# Interface changes in a minibinder against an Imm11 family protein

The target is an Imm11 family protein from Gammaproteobacteria.

Target sequence: MNMYLLRVSEDYPEKLSLIYDHDASTDLTEFRKCHPVSETVTAKFSNRKKIDIEKLKRLDYIQSDGPPLISQRMAEVIKAHTDQVELSPASVMIDGQMLDGYFVLNILTKKPCFDLARSDYRPTIDGMPEYGLRFYHVHSLPEKCLEGASIVRAQESLGEIFVSSELGEALTRSKISGLSLLDAHHGVDVY

Starting binder sequence: KKLRIDKNNPEEIKQFVKKLINQHAEEFKRHREEYLEEVEEMSPKELQKFILKYFGDELYKKVFR

Structure prediction before any mutation:
């Protein structure tokens, strides 16, 4: 059994993407530190172009330029498996109407997830690896690298989210939409 | 030798992002031309988010401090 790489589904409708108000909301980087946010979270999402609200409500993992935004339904599945997340109510305003039941997902755990020997990467800045590595093809480590965690950010690339096989299967059984669960053990492009 | 970019200077950030996109051109493939065009129209905040998304937290943290 292998853990899954979690990302926004490839066929996610771009017209259902939301915008994070970076000026009026908690700094995006606070949700990439793998720690509780010390201040009250303010997370404001809205639409740029008119959105079919009923289609948006069918999605559970919502694409945006902000932190991960999830439905109540997805939040409940995650909470049934772990307390190593922080869920904060989000303000979702669609065409002047406030929608309830959405949360920012703050993942509190990071683990080494990449099998570097089998992955393709290079320094983001040539000759300066202290400025980070850019990965373009990743093979994940075996699931034991999670050390029992259900959901983590990858220590090697904090934008990448992994879930245990157990949580990934629970998300699938619950028909959580808007996301893809990829088997990175056999290789995945992360671009 | 440290790389520092003025986060309020859109032309400086823009040229840096374009250099990164071209340095990693093979990974961007068919999207390279699209992203190069989009970057021209981005605000400083949008450019910073682009760096965080495509080039990672370590680069973001170190070049804008």
């Amino acid at each position: 059994m292998n853990m899954y790489l979690l990302r926004v589904s490839e066929d996610y409708p771009e017209k259902l993407s939301l915008i994070y108000d970076h000026d009026a909301s908690t700094d995006l980087t606070e949700f990439r530190k793998c720690h509780p946010v010390s201040e009250t979270v303010t997370a404001k999402f809205s639409n740029r172009k008119k959105i079919d609200i009923e289609k948006l409500k069918r999605l559970d993992y919502i694409q945006s330029d902000g932190p991960p935004l999830i439905s109540q339904r997805m939040a409940e599945v995650i909470k049934a498996h772990t307390d190593q997340v922080e869920l904060s109510p989000a303000s979702v305003m669609i065409d002047g109407q406030m929608l309830d039941g959405y949360f920012v997902l703050n993942i509190l755990t990071k683990k080494p997830c990449f099998d570097l020997a089998r992955s393709d990467y290079r320094p983001t800045i040539d000759g300066m690896p202290e400025y980070g590595l850019r990965f373009y093809h990743v093979h994940s480590l075996p699931e034991k690298c999670l050390e029992g965690a259900s959901i983590v950010r990858a220590q090697e690339s904090l934008g990448e989210i992994f879930v245990s096989s157990e949580l990934g299967e629970a998300l699938t059984r619950s028909k959580i939409s808007g996301l893809s669960l990829l088997d990175a053990h056999h290789g995945v492009d992360v671009y | 030798k440290k790389l520092r970019i003025d986060k309020n200077n859109p032309e400086e950030i823009k040229q840096f992002v374009k250099k990164l996109i071209n340095q990693h051109a093979e990974e961007f493939k068919r999207h390279r031309e699209e992203y190069l065009e989009e970057v021209e129209e981005m605000s400083p905040k949008e450019l910073q988010k682009f760096i965080l998304k495509y080039f990672g937290d370590e680069l973001y943290k170190k070049v804008f401090r």

All structures and effects on binding described here are computed, not measured.

## Polar contacts and the edge of the interface

The Glu34Arg + Glu46Gln mutant is predicted to bind the target more avidly than the starting design. Neither glutamate has a stable contact with the target. Arg34, on helix 2, has none either, while Gln46, on helix 3, only grazes target Arg48 and Asp65. Binder Gln23 loses its hydrogen bond to target Asp126. These contacts do not explain the gain, although a more positive overall charge may contribute. The mutant becomes the working design.

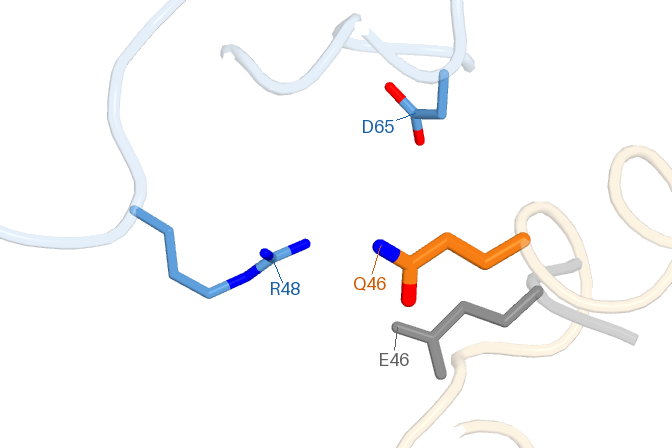
Glu46Gln is shown with the old side chain in gray, the new one in orange, and target Arg48 and Asp65 in blue. Each close-up shows one of several predicted models, with close polar atoms joined by dashes; the discussion ignores those that don't recur across predictions.

With Glu27Asp + Lys53Arg installed, the design is expected to be a superior binder. On helix 1, Glu27 forms a salt bridge with target Arg122. The shorter aspartate pairs with target Arg134 instead, and packs against target Tyr191 as well as Tyr136. On helix 3, Arg53 reaches target Leu28 and Asp65, whereas the lysine has no lasting partner. Either change could outweigh the contacts lost by binder Phe16 and Gln23, and both are carried forward.

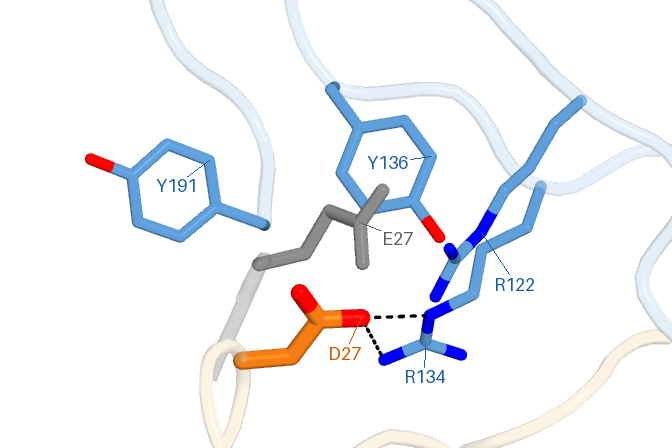
Binder Glu27Asp is shown with target Arg122, Arg134, Tyr136 and Tyr191.

Once His31Phe + Tyr60Arg is introduced, predicted binding becomes far weaker, and the binder cannot be placed reliably on the target. In the working design, His31 on helix 2 makes no persistent contact, and Tyr60 on helix 4 rests against target Thr29. Trading that ring for a positive charge may be costly, but the two changes cannot be separated. Neither is kept.

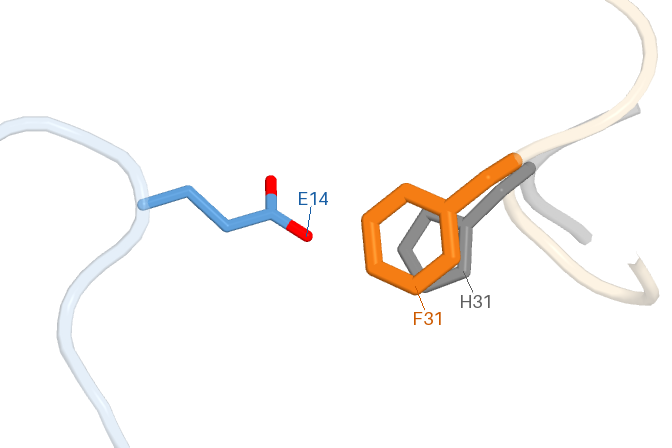
His31Phe is overlaid on the earlier design's pose, with target Glu14 drawn.

## Helix 3 against target Leu28 and Arg32

The Arg34Lys + Leu52Val mutant is predicted to bind much as the working design does. Lys34 forms a salt bridge with target Glu14, which the arginine only brushes. Val52 stays against target Arg32 but exchanges target Leu28 for Thr29, and binder Ser43, Gln46 and Lys49 pick up contacts. A smaller hydrophobic residue thus appears acceptable at position 52, at least in this pairing, but the working design stays as it is.

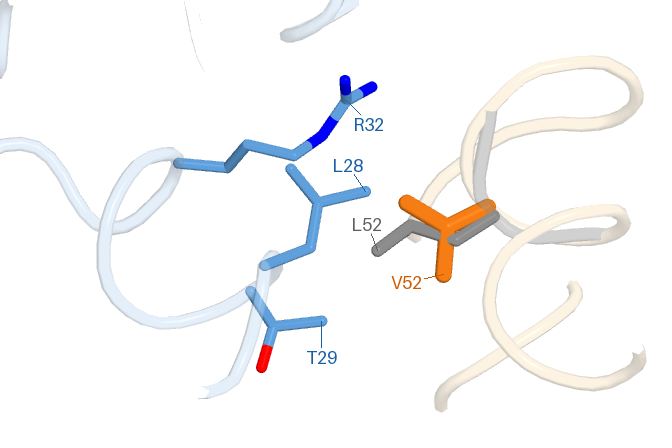
Leu52Val is shown with target Leu28, Thr29 and Arg32.

With Leu52Glu installed, the design is expected to be a far inferior binder, and the change is dropped. Leu52 lies against target Leu28 and Arg32, whereas the glutamate version has no dependable binding mode. An acid might seem a natural partner for that arginine, but the position probably needs nonpolar packing, and shielding a carboxylate from water is expensive.

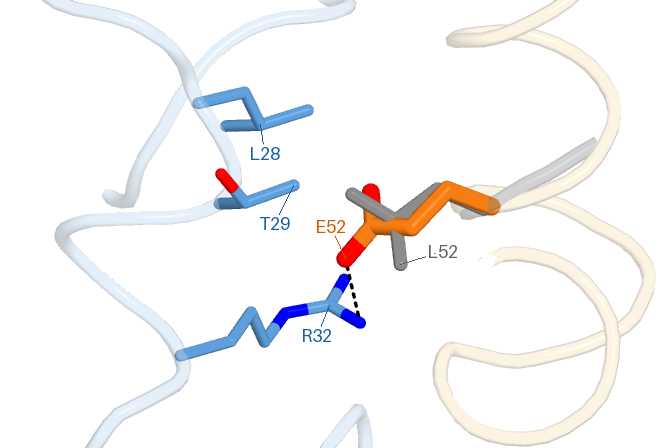
Leu52Glu is shown with target Leu28, Thr29 and Arg32.

## Around target Tyr131 and Tyr191

Once Val63Tyr is introduced, modelled binding becomes much weaker. Val63, on helix 4, packs against target Tyr131, but the tyrosine holds no stable contact, and binder Glu58 also loses its packing on that ring. New contacts from binder Phe16 and Arg53 do not compensate. The larger side chain probably cannot fit where valine does, and Val63 is retained.

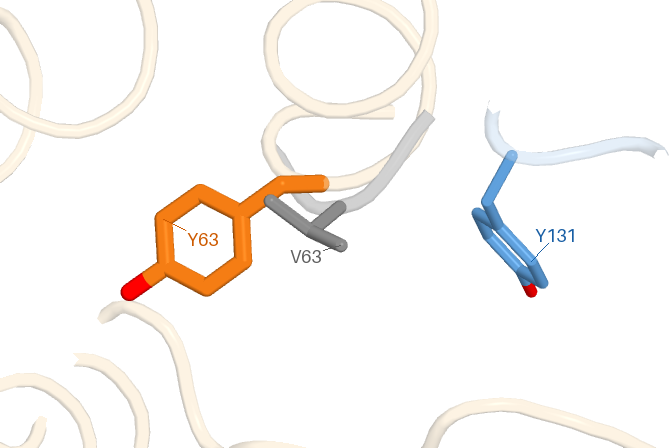
Val63Tyr is shown with target Tyr131.

The Lys29Leu mutant is predicted to bind far less avidly than the working design. Lys29 sits in a binder loop and only skims target Tyr191, and leucine loses even that. Elsewhere, binder Glu26 gains a salt bridge with target Arg122, and binder Phe16 and Leu52 also add contacts. The contacts do not account for so large a loss. Lys29 stays.

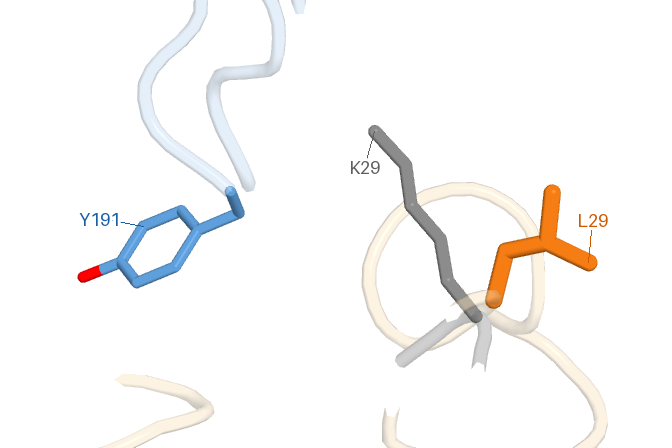
Lys29Leu is shown with target Tyr191.

## Helix 4 at target Arg32 and Leu158

With Ser43His + Asp57Ser installed, the design is expected to be a much poorer binder, and no trustworthy complex emerges. In the working design, Ser43 lies in a loop at the fringe of target Asp23, while Asp57 forms a salt bridge with target Arg32 and packs against target Leu158. Serine cannot supply that charge, a plausible cause, though the histidine may also contribute. Both changes are discarded.

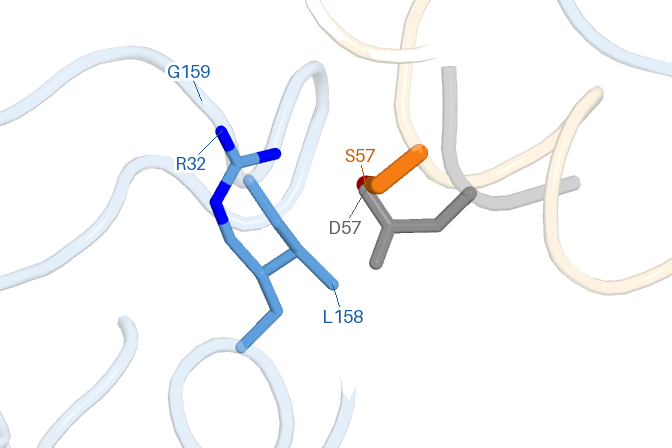
Asp57Ser is shown with target Arg32, Leu158 and Gly159.

Once Asp57Asn is introduced, computed binding becomes far weaker. Asparagine is nearly the same shape as aspartate and still touches target Leu158, but it offers target Arg32 a hydrogen bond in place of the salt bridge. Binder Leu52 also loses contact with that arginine. This single change suggests that the negative charge itself matters, perhaps by holding the arginine where Leu52 can meet it. Asp57 is retained.

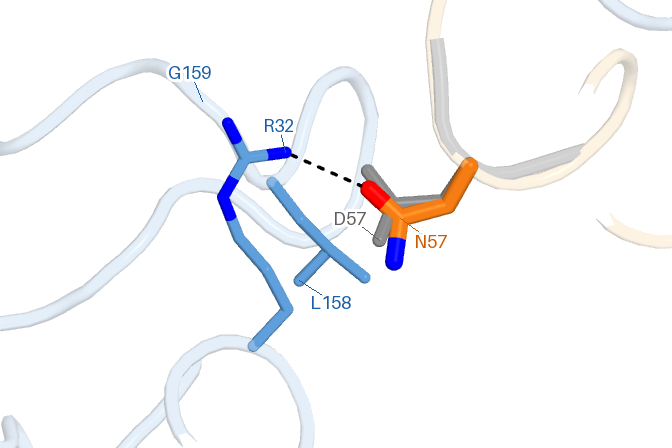
Asp57Asn is shown with target Arg32, Leu158 and Gly159.

## Packing by the N-terminal loop and helix 3

The Leu3Asp + Phe55Met mutant is predicted to bind far less avidly than the working design, and its position on the target is uncertain. Binder Leu3 normally lies against target Ile125 and Tyr131, and binder Phe55 against target Thr124 and Arg134. One change puts a charge on a hydrophobic patch, and the other removes a ring from beside an arginine. Either could be responsible, and neither is kept.

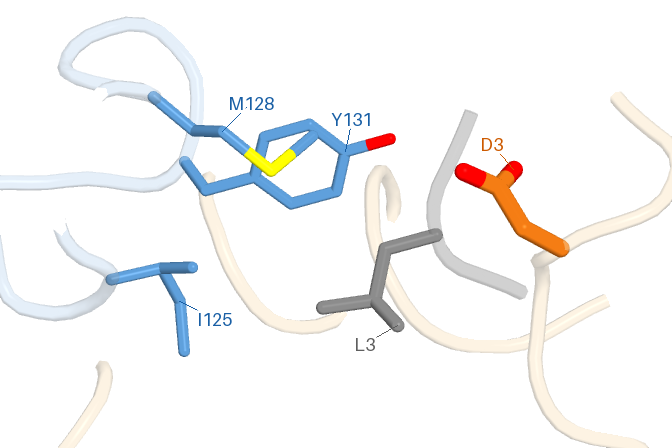
Leu3Asp is overlaid on the earlier design's pose, with target Ile125, Met128 and Tyr131.

With Leu52Tyr + Asp57Trp installed, the design is expected to be a greatly inferior binder. Tyr52 keeps the leucine's partners, target Leu28 and Arg32, and adds target Thr29. Trp57 also meets Thr29, but gives up the salt bridge to target Arg32 and the packing on target Leu158. Given Asp57Asn, the lost charge is a likely cause, although crowding by two large rings is possible. The pair is set aside.

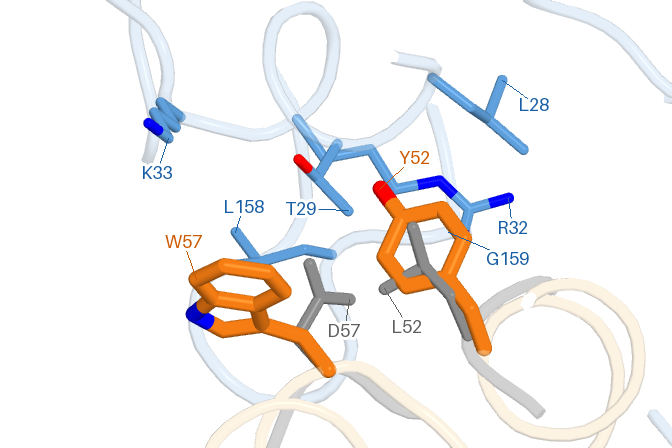
Leu52Tyr + Asp57Trp is shown with target Leu28, Thr29, Arg32 and Leu158.

Once Leu3Arg + Lys at position 53 (Arg53Lys) is introduced, predicted binding becomes weaker. Arg3 preserves the backbone hydrogen bond to target Tyr131 and packs against target Ile125, Met128 and Tyr131. Lys53 bonds to the backbone of target Ser64 but leaves target Leu28 and Asp65, while binder Asp27 loses its packing on target Tyr136. The cost may lie in those losses or in a charge beside nonpolar residues. The working design is unchanged.

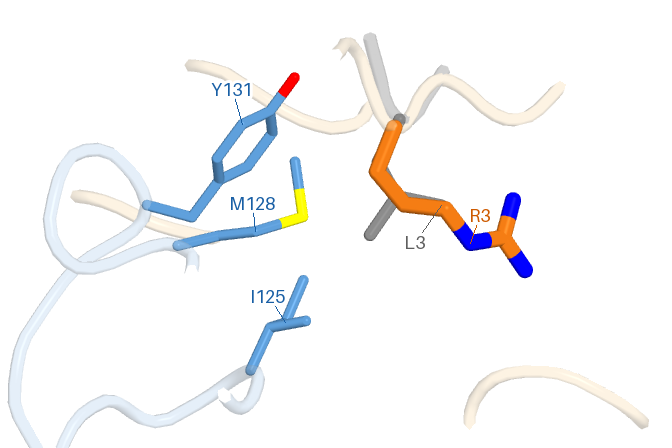
Leu3Arg is shown with target Ile125, Met128 and Tyr131.

## The surface around target Thr124 and Arg134

The His24Tyr mutant is predicted to bind more avidly than the working design. Both residues, on helix 1, form a hydrogen bond to the backbone of target Thr124 and pack against target Thr124 and Arg134. Elsewhere, binder Arg53 gains a hydrogen bond to the backbone of target Ser64. With the local partners unchanged, the reason is uncertain, but the larger ring may cover this surface better. Tyr24 joins the working design.

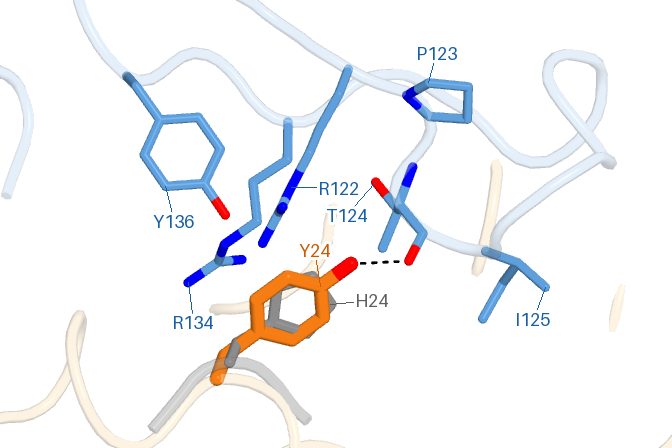
His24Tyr is shown with target Arg122, Thr124, Arg134 and Tyr136.

With Phe55Glu installed, the design is expected to be a far inferior binder, with no well-defined bound position. Phe55, on helix 3, shares target Thr124 and Arg134 with binder Tyr24. As at position 52, an acid beside a target arginine fails to replace a hydrophobic residue, which suggests that the ring's broad packing surface is what counts. Phe55 stays.

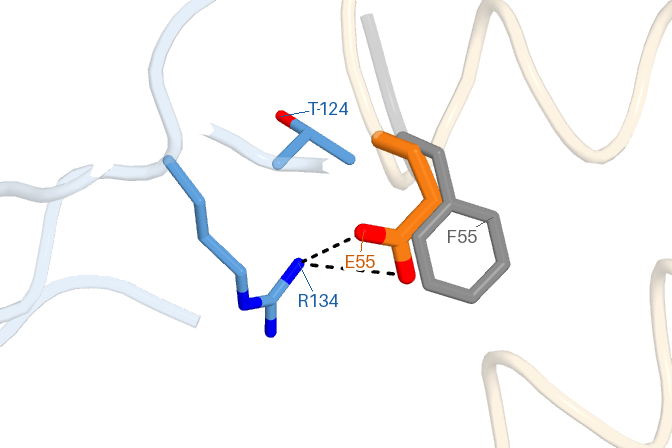
Phe55Glu is shown with target Thr124 and Arg134.

## The target loops bearing Tyr131 and His22

Once Leu3Ile + Glu58Thr is introduced, modelled binding becomes neither appreciably tighter nor weaker. Ile3 reproduces the leucine's packing on target Ile125, Met128 and Tyr131, along with its backbone hydrogen bond. Thr58, on helix 4, meets target Tyr131 and Gly132 as the glutamate does. Binder Lys62 swaps a hydrogen bond to the backbone of target Glu130 for simple packing. The preserved contacts probably explain the tolerance, and the changes are not adopted.

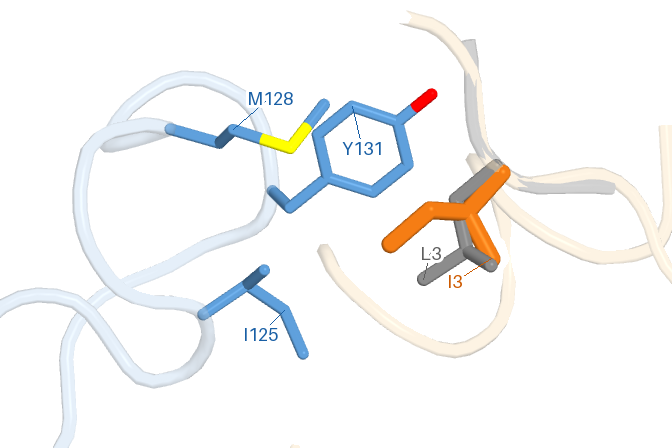
Leu3Ile is shown with target Ile125, Met128 and Tyr131.

The Lys49Gly + Glu58Thr mutant is predicted to bind about as avidly as the working design. Lys49, on helix 3, packs against target His22 and Leu28 and forms a salt bridge with target Asp27, whereas glycine barely reaches Leu28. Thr58 again keeps the glutamate's partners. Binder Gln46 now meets target His22, which may offset part of the loss. Neither change is carried forward.

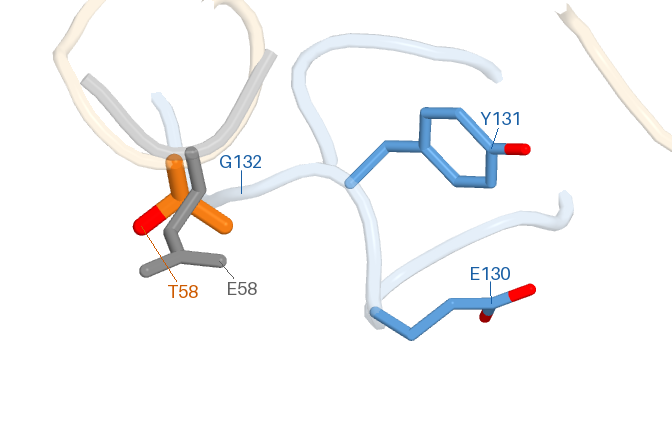
Glu58Thr is shown with target Glu130, Tyr131 and Gly132.

With Lys1Gly + Lys49Gly installed, the design is expected to be a roughly equivalent binder. The binder's first residue only grazes target Met128 in either form. The salt bridge to target Asp27 again disappears, while binder Ser43 bonds to target Asp23 and binder Gln46 meets target His22. Lys49 therefore looks dispensable in both pairings, though the working design keeps both lysines.

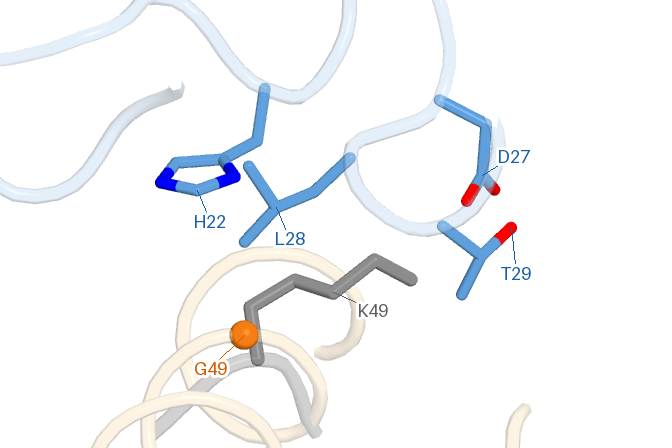
Lys49Gly is shown with target His22, Asp27, Leu28 and Thr29.

Once Lys45Glu + Val63Leu is introduced, predicted binding becomes far weaker, and no reliable arrangement of the complex is found. Lys45, on helix 3, rests against target His22 and in the starting design also pairs with target Asp23, so a glutamate may be repelled. Leucine may also fit target Tyr131 less well than binder Val63 does. The effects are not separable, and both changes are rejected.

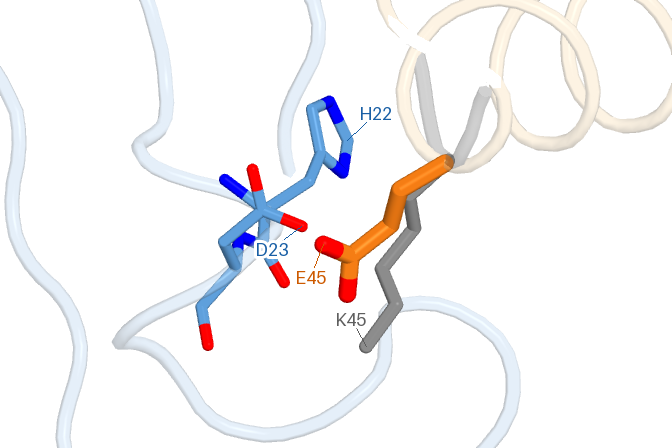
Lys45Glu is overlaid on the earlier design's pose, with target His22 and Asp23.

## The interface as a whole

The best design carries His24Tyr + Glu27Asp + Glu34Arg + Glu46Gln + Lys53Arg. It is predicted to bind far better than the starting design, and its interface is modelled with confidence.

Final binder sequence: KKLRIDKNNPEEIKQFVKKLINQYAEDFKRHRERYLEEVEEMSPKQLQKFILRYFGDELYKKVFR

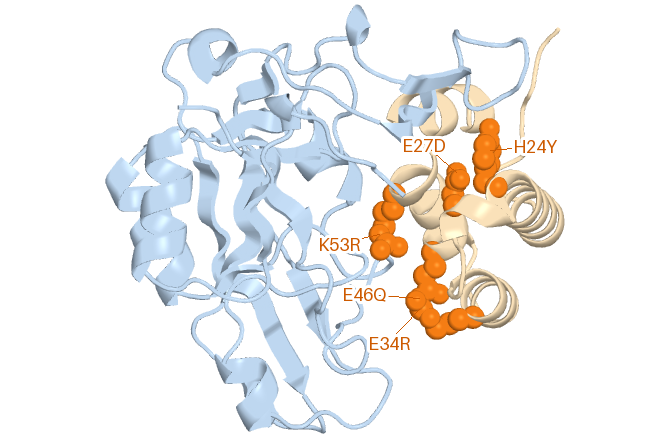
The final complex is shown with the target in pale blue, the binder in pale orange, and side chains that differ from the start as orange spheres.

The predictions favor aromatic rings at binder positions 24 and 55, against target Thr124 and Arg134, with tyrosine preferred to histidine at 24. At target Arg32 they favor a charged aspartate at binder position 57 and an aliphatic residue at 52. Around target Tyr131 they favor leucine or isoleucine at binder position 3 and a compact valine at 63. Backbone hydrogen bonds from binder Leu3 and Leu59 to target Tyr131, and from binder Tyr54 to target Arg134, complete this framework.

Binder Asp27 and Arg53 are favored as a pair, as are Arg34 and Gln46, with Arg34 forming a salt bridge to target Glu14 in the final model. Binder positions 1, 49 and 58 appear to accept smaller residues.

In the binder, the predictions argue against acids at 52 or 55, a neutral amide at 57, tyrosine at 63 and leucine at 29. Less certainly, because these come only in paired changes, they disfavor a charge at 3, an acid at 45 and arginine at 60.